Redesigning a minibinder for FliW

The target is the flagellar assembly factor FliW from Paenibacillus.

Target sequence: MIKLNTTSLGEIEVAEDQIIAFPEGIPGFGEYRSFTILPIEPGLPFAYLQSVDEERIHFVVVNPFVVFSAYDIEIDQETQTDLQISDPTEVEVWCILAIKDTLEAATVNLLAPIIINSKQRIGKQVILHDSSYAARHLLSELIQQSAAEDKERVRCWCYREN

Starting binder sequence: MKKKKKPKRIKLTLEVFLAKNAKKIKKLAKALKKVIKKAKGKSPKEIVKAIAKALKKFGYDGDYFFLVLRKNGFDPEEFYRLLIFILKNQ

Computed backbone of the complex, before any changes:
Amino acid sequence: MIKLNTTSLGEIEVAEDQIIAFPEGIPGFGEYRSFTILPIEPGLPFAYLQSVDEERIHFVVVNPFVVFSAYDIEIDQETQTDLQISDPTEVEVWCILAIKDTLEAATVNLLAPIIINSKQRIGKQVILHDSSYAARHLLSELIQQSAAEDKERVRCWCYREN
Amino acid sequence: MKKKKKPKRIKLTLEVFLAKNAKKIKKLAKALKKVIKKAKGKSPKEIVKAIAKALKKFGYDGDYFFLVLRKNGFDPEEFYRLLIFILKNQ
Repeated sequence: MIKLNTTSLGEIEVAEDQIIAFPEGIPGFGEYRSFTILPIEPGLPFAYLQSVDEERIHFVVVNPFVVFSAYDIEIDQETQTDLQISDPTEVEVWCILAIKDTLEAATVNLLAPIIINSKQRIGKQVILHDSSYAARHLLSELIQQSAAEDKERVRCWCYREN
Repeated sequence: MKKKKKPKRIKLTLEVFLAKNAKKIKKLAKALKKVIKKAKGKSPKEIVKAIAKALKKFGYDGDYFFLVLRKNGFDPEEFYRLLIFILKNQ
């Protein structure tokens, strides 16, 4: 167990088998090569991608398939080789969530997902050069687009006003 | 050994994610219907807390939360507002 005093979740303990190697780091943060995934809130598809080496370094990430049901990516042979991936069940996918000024303007980087081999515990941020995705998609629009594609709904449970 | 060909490309979609977790998603959907029925008329913050508490109690993880709720008739725009509300308290 490793103790971290994170700015995101305070003091936590991380098992060594929960540490994910990023051999190339993350672009702009190449010196940080060990991360762990820390769920932010039970029941929500958000987490911190937390550096094990520098407690002040983290990214907020989201499971893109949960918030955007049409998300569809392919990983090329170079990435499969780098991450030792042979089959989709070995793969975790996270996208960086950026909150610049307000949470209402939060954006998801669908162009450059974080790809993790969950078995080998290695990860990489991969740029999807052939995709039509952008680095900044409004989270609210992604959720709304997913709702429009889901044909068997809908009741709103969230309203507290009449 | 005989492995001469690698997979050309590996496709990652919602279908792949759901297939990995199909049984867990079914159990979660059943549990959430019950919780949501009891939470009718409560504030969005209270509803999110009740769902999170129930997920802990039943041992379900939250990766499927919004997928289950959408399939059971919940408005994603209201979920976006709840997400923003929760993140403001982080």

All structures and outcomes here are computed predictions, plausible but untested by experiment.

Step 1. What does Arg9Gln+Ile10Pro+Lys56Arg do to the starting binder, our initial template?

Result: It is predicted to bind worse. In the template, Arg9 forms a salt bridge with target Glu74, Ile10 pairs its backbone with target Ile75, and Lys56 rests against target Pro42. The variant cannot be placed reliably on FliW, and this step alone cannot separate the three replacements.

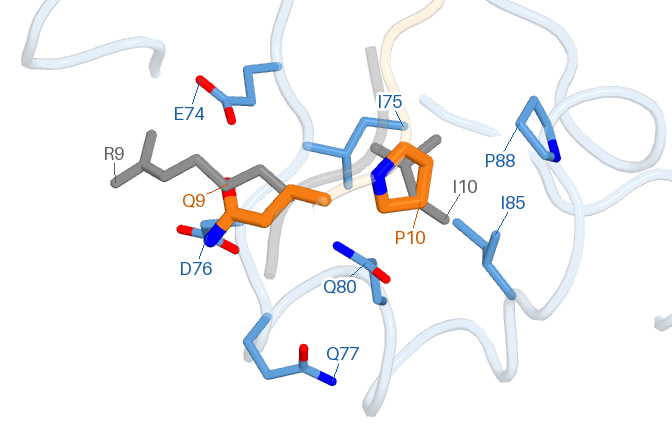
Ile10Pro and Arg9Gln near target Glu74, Ile75 and Pro88, with old side chains gray, new ones orange and target residues blue. These views use one predicted model apiece and draw its polar contacts as dashes; the text goes by what most predictions agree on, which may be fewer bonds.

Step 2. How does Pro76Gly, in the binder's fourth helix, fare?

Result: Predicted binding is about the same. Proline sits against target Ile143, whereas glycine only grazes Ile143 and Ala147, so that packing seems dispensable here. The template stays, as it does after any tie or loss.

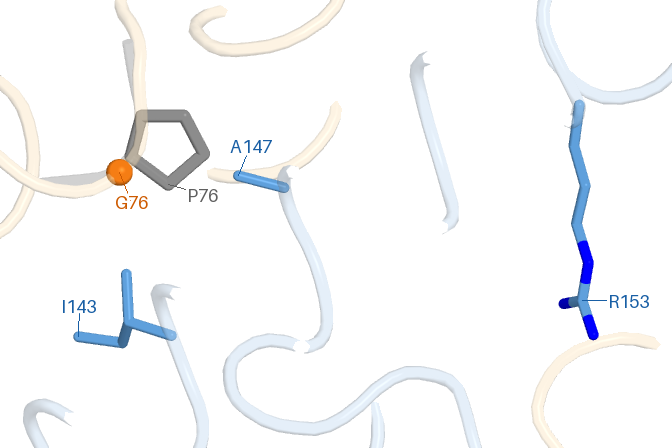
Pro76Gly beside target Ile143, Ala147 and Arg153.

Step 3. What about Lys3Phe, in the binder's N-terminal loop?

Result: It is expected neither to help nor to hurt. Neither side chain keeps a lasting contact with FliW, although binder Pro7 now meets target Gln77.

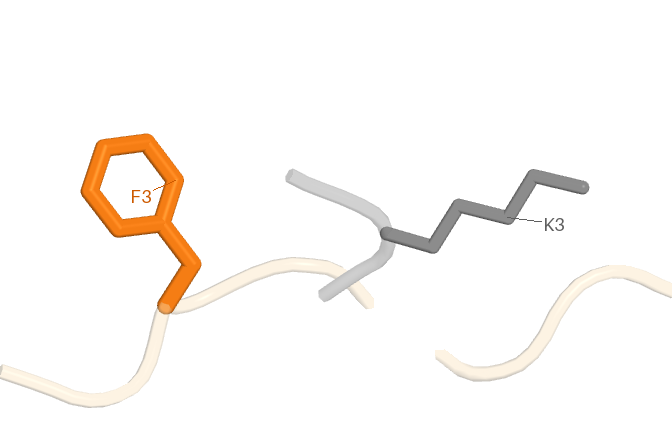
Lys3Phe, with the old binder overlaid on the new pose and no target residue close enough to draw.

Step 4. Does the neighboring replacement Lys4Tyr matter?

Result: The modelled interaction holds steady. Like the lysine before it, the tyrosine finds no stable partner on the target.

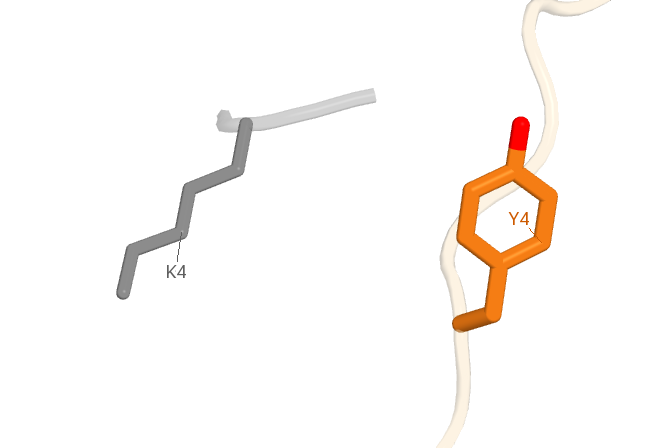
Lys4Tyr, with the old binder superimposed on the new pose and no target residue in range.

Step 5. What happens with Ile10Pro alone?

Result: It is predicted to impair binding. Ile10, on the binder's first strand, makes a backbone hydrogen bond with target Ile75 and nestles among Gln80, Ser86, Asp87 and Pro88. With proline, no dependable pose emerges. Proline lacks a backbone NH and fits strands poorly, so it probably disrupts the pairing as well as the packing. This could be enough to explain step 1.

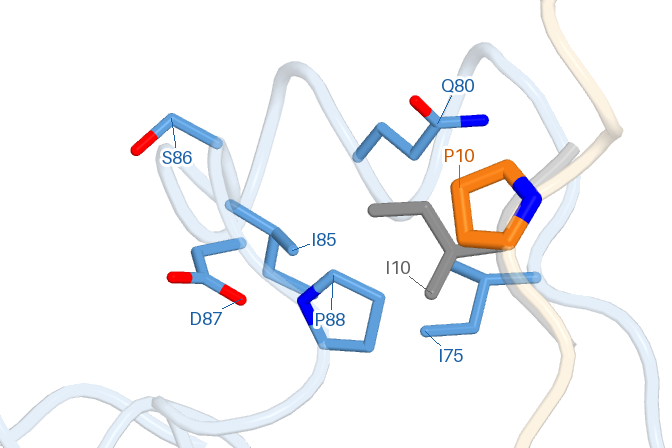
Ile10Pro among target Ile75, Gln80, Ser86, Asp87 and Pro88.

Step 6. How does the fourth helix take Phe79Leu+Tyr80Met+Lys88Asn?

Result: The design is predicted to bind about as well as the template. Met80 loses tyrosine's hydrogen bonds to the backbone of target Leu103 and Glu104, but lies against Leu103, Leu139, Ser140 and Ile143. Asn88 gives up lysine's contact with target Leu103. Meanwhile, Leu79 newly reaches target Ile143, and binder Lys71 gains a salt bridge with target Asp150. Gains and losses may cancel.

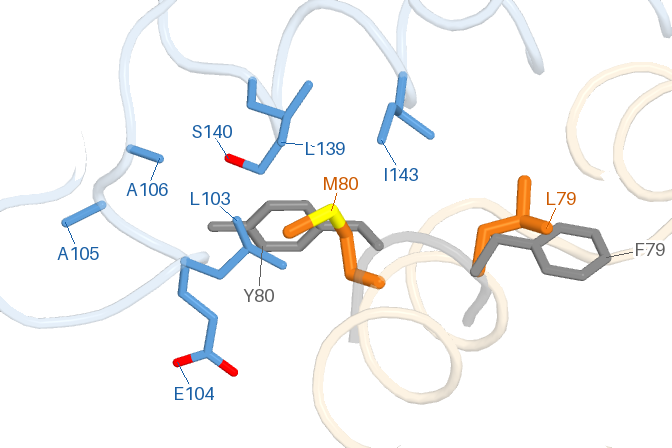
Tyr80Met and Phe79Leu near target Leu103, Glu104, Leu139 and Ile143.

Step 7. What comes of Arg9Phe+Phe66Leu+Lys71Tyr?

Result: Little change in binding is expected. Phe9 still touches target Glu74 and Asp76 but cannot form arginine's salt bridge. In the binder's third helix, Leu66 keeps target Pro45 and Val66 while losing Leu44, and Tyr71 reaches target Val154 and Cys158, where lysine had no steady partner.

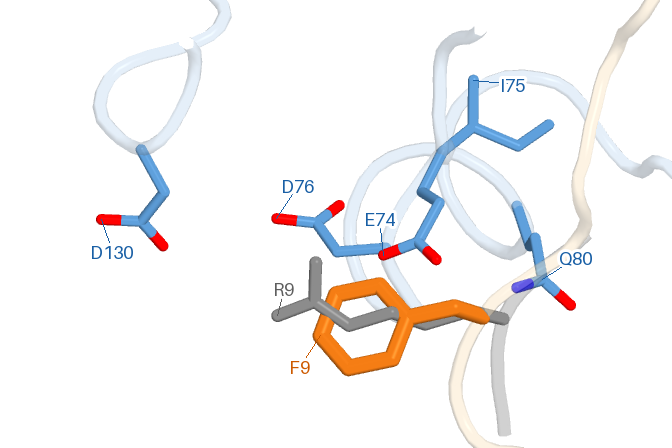
Arg9Phe beside target Glu74 and Asp76.

Step 8. What does Lys56Arg, in the second helix, do by itself?

Result: The modelled interaction is essentially unchanged. Arginine stays against target Pro42 and adds a salt bridge with Glu41, while binder Phe65 loses touch with target Leu44. Surface salt bridges often add little, because water competes for both charges.

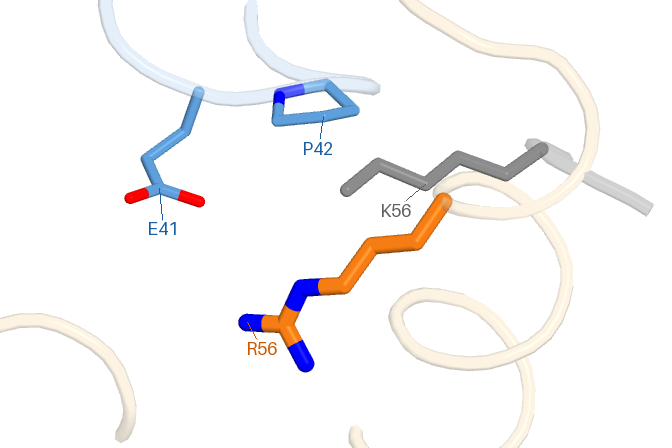
Lys56Arg beside target Glu41 and Pro42.

Step 9. And Arg9Gln by itself?

Result: Predicted binding stays level. Glutamine loses the salt bridge and only brushes target Glu74, and binder Tyr80 slips off target Leu139. As in step 7, the charge on this loop seems optional. Of the replacements in step 1, only Ile10Pro is expected to hurt alone.

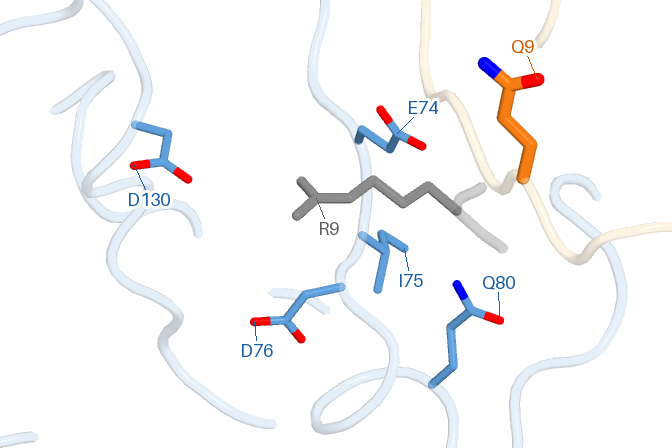
Arg9Gln near target Glu74, Ile75 and Asp76.

Step 10. How about Lys8Gln, in the same loop?

Result: It is predicted to leave binding much as it was. Lysine skims target Gln77 and Gln80, whereas Gln8 hydrogen bonds through its backbone to Gln80. Binder Lys71 also meets target Trp157, but these additions bring no evident benefit.

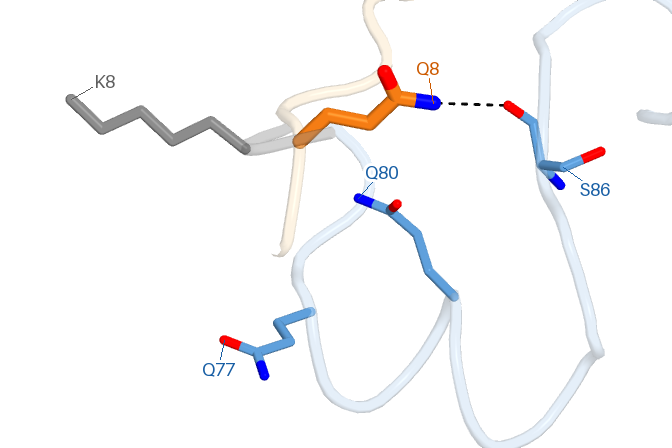
Lys8Gln near target Gln77, Gln80 and Ser86.

Step 11. What is the effect of Leu14Lys+Phe17Asp+Gly62Arg?

Result: The modelled interaction gets weaker. In the template, Leu14 and Phe17 of the first helix cover target Phe65, Leu14 also meets target Ser69, and loop residue Gly62 lies at the edge of target Gly43. The variant has no trustworthy pose. Placing charges against an aromatic ring, or crowding the loop, could be responsible, but no single replacement can be blamed.

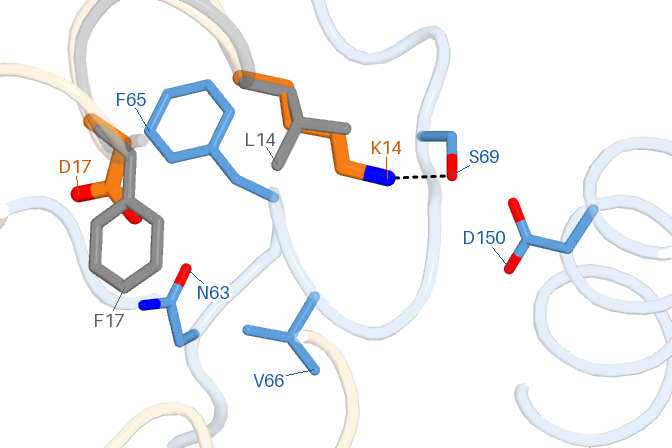
Leu14Lys and Phe17Asp around target Phe65, Val66 and Ser69.

Step 12. Does Leu87Val, late in the fourth helix, make a difference?

Result: No real difference in binding is predicted. Leucine grazes target Leu97 and Leu103, while valine settles against Leu103. Elsewhere, binder Phe66 and Gln90 lose contact with target Leu44 and Ile40, respectively.

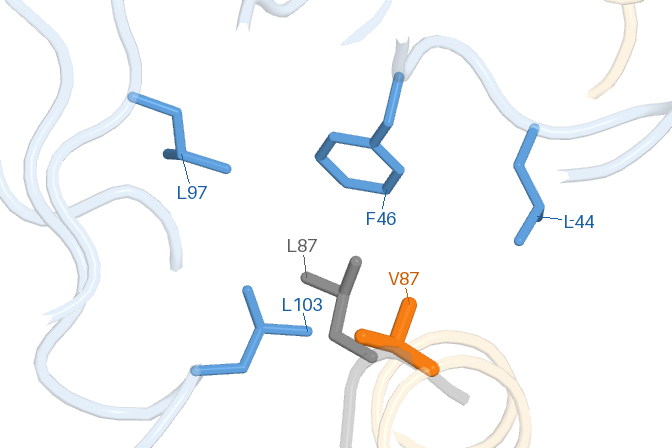
Leu87Val near target Leu44, Phe46, Leu97 and Leu103.

Step 13. What does Lys11Arg+Asp63Ser+Phe65Ser bring?

Result: This design is predicted to bind far better, and it becomes the template. On the strand, Arg11 keeps lysine's salt bridge with target Asp72. In the third helix, Asp63 hardly reached target Asn63 and Val66, whereas Ser63 sits against both and hydrogen bonds to the asparagine. Binder Phe65 lay on target Gly43 and Leu44, but Ser65 only skims Gly43.

The binder also shifts. Its Val48 now meets target Gly43 and Leu44, and its Ala52 meets target Pro42. Some old contacts go, including the hydrogen bond from binder Tyr80 to target Leu103. Removing a bulky ring and a charge may let the second helix settle against this target loop, though the credit belongs to the set as a whole.

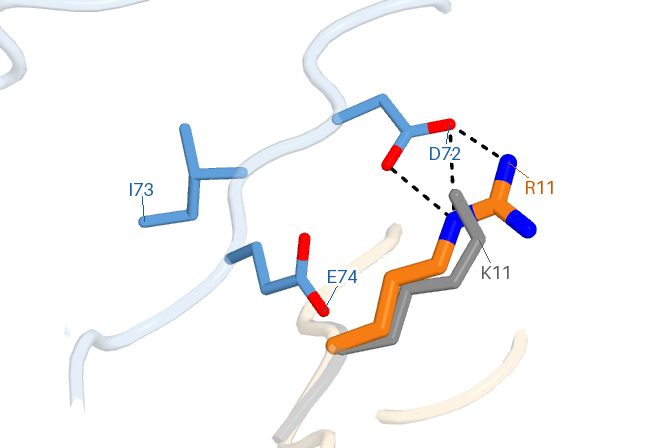
Lys11Arg beside target Asp72, Ile73 and Glu74.

Step 14. How does the new template respond to Leu82Tyr, in the fourth helix?

Result: The replacement is predicted to improve binding and joins the template. Leucine had no steady target contact, while tyrosine lightly touches target Glu41 and Leu44. Binder Pro76 also gains contact with target Leu103. A ring with a polar tip may suit this partly charged, partly oily edge, but such light contacts do not fully explain the gain.

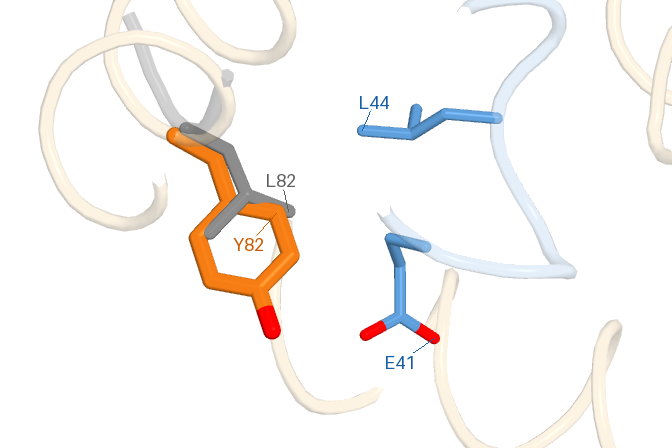
Leu82Tyr near target Glu41 and Leu44.

Step 15. What follows from Val48Ile+Tyr80Met+Leu83Ile?

Result: The combination is expected to hurt binding, so the template stays. Ile48 keeps valine's partners, target Glu41, Gly43 and Leu44. Ile83 retains target Phe46 but trades Ile40 for Glu41 and Leu44. Tyr80 had hydrogen bonded to the backbone of target Lys100 amid Thr102, Leu103, Ala106 and Leu139, while Met80 lacks that bond and touches target Phe46, Leu103 and Ile143. Losing tyrosine is a plausible but unproven cause, since methionine was tolerated in step 6, with different companions and before the pose shifted.

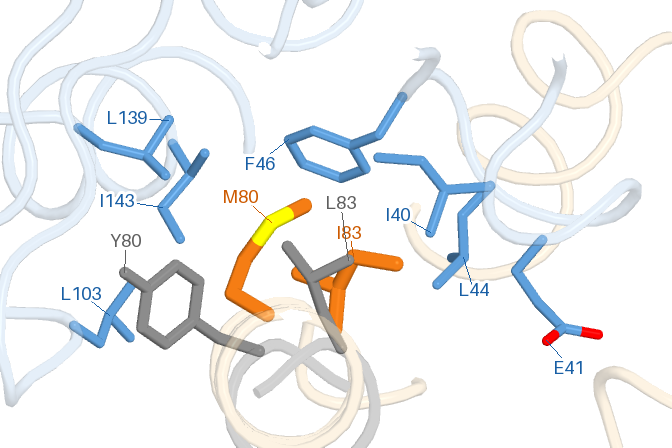
Tyr80Met and Leu83Ile near target Ile40, Phe46, Leu103 and Ile143.

Step 16. What does Tyr80Gln do alone?

Result: The modelled interaction gets much weaker, and the replacement is dropped. Glutamine touches target Leu139 and Ser140, losing the bond to Lys100 and the packing against Thr102, Leu103 and Ala106. Binder Arg70 also loses its hydrogen bond to target Ser69. This largely hydrophobic site probably needs nonpolar bulk, which tyrosine supplies, methionine partly replaces and glutamine lacks.

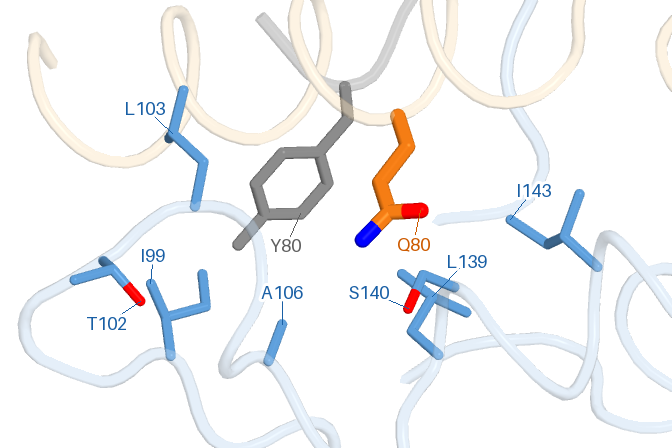
Tyr80Gln among target Thr102, Leu103, Ala106, Leu139 and Ser140.

Step 17. How does Lys56Arg fare on the current template?

Result: Predicted binding is about the same. In this pose, neither lysine nor arginine holds a contact with FliW. The backbone hydrogen bond between binder Gly62 and target Pro42 disappears without evident cost.

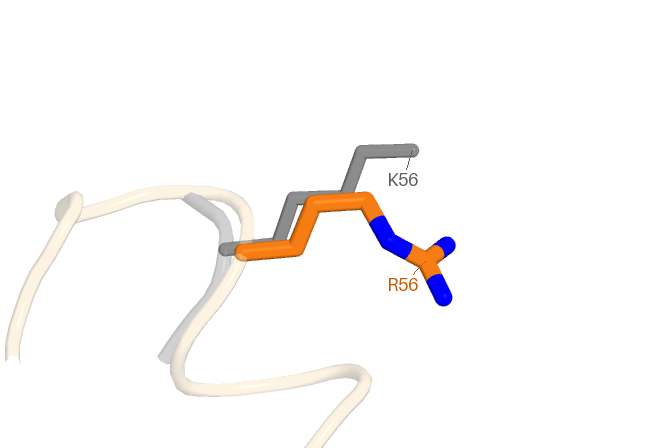
Lys56Arg, with no target residue near enough to be drawn.

The best design is the template from step 14, which carries Lys11Arg+Asp63Ser+Phe65Ser+Leu82Tyr and is predicted to bind far better than the starting binder.

Final binder sequence: MKKKKKPKRIRLTLEVFLAKNAKKIKKLAKALKKVIKKAKGKSPKEIVKAIAKALKKFGYDGSYSFLVLRKNGFDPEEFYRYLIFILKNQ

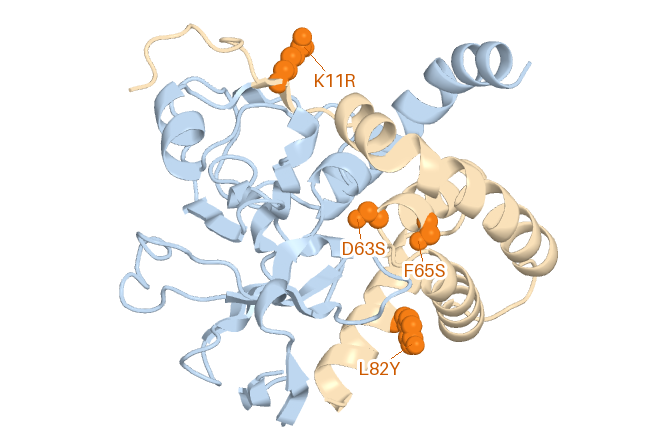
The whole final complex, with the target pale blue, the binder pale orange and the side chains that differ from the start as orange spheres.

Against FliW, the predictions favor a binder strand whose backbone pairs with target Ile73 and Ile75, with hydrophobic side chains at binder positions 10 and 12 and a positive one at 11 facing target Asp72. Nearby, binder Leu14 covers target Phe65. They also favor tyrosine at binder position 80, with its ring against target Leu103 and Leu139 and a hydrogen bond to the target backbone. Around target Glu41 to Leu44, Asn63 and Val66, the preferred binder combines serines at 63 and 65, tested only alongside Arg11, with compact Val48 and Ala52 and a tyrosine at 82.

The predictions argue against proline at binder position 10, glutamine at 80, and charges introduced together at 14, 17 and 62. The replacements tried at binder positions 3, 4, 8, 9 and 56 offer little, even when they add a hydrogen bond or salt bridge.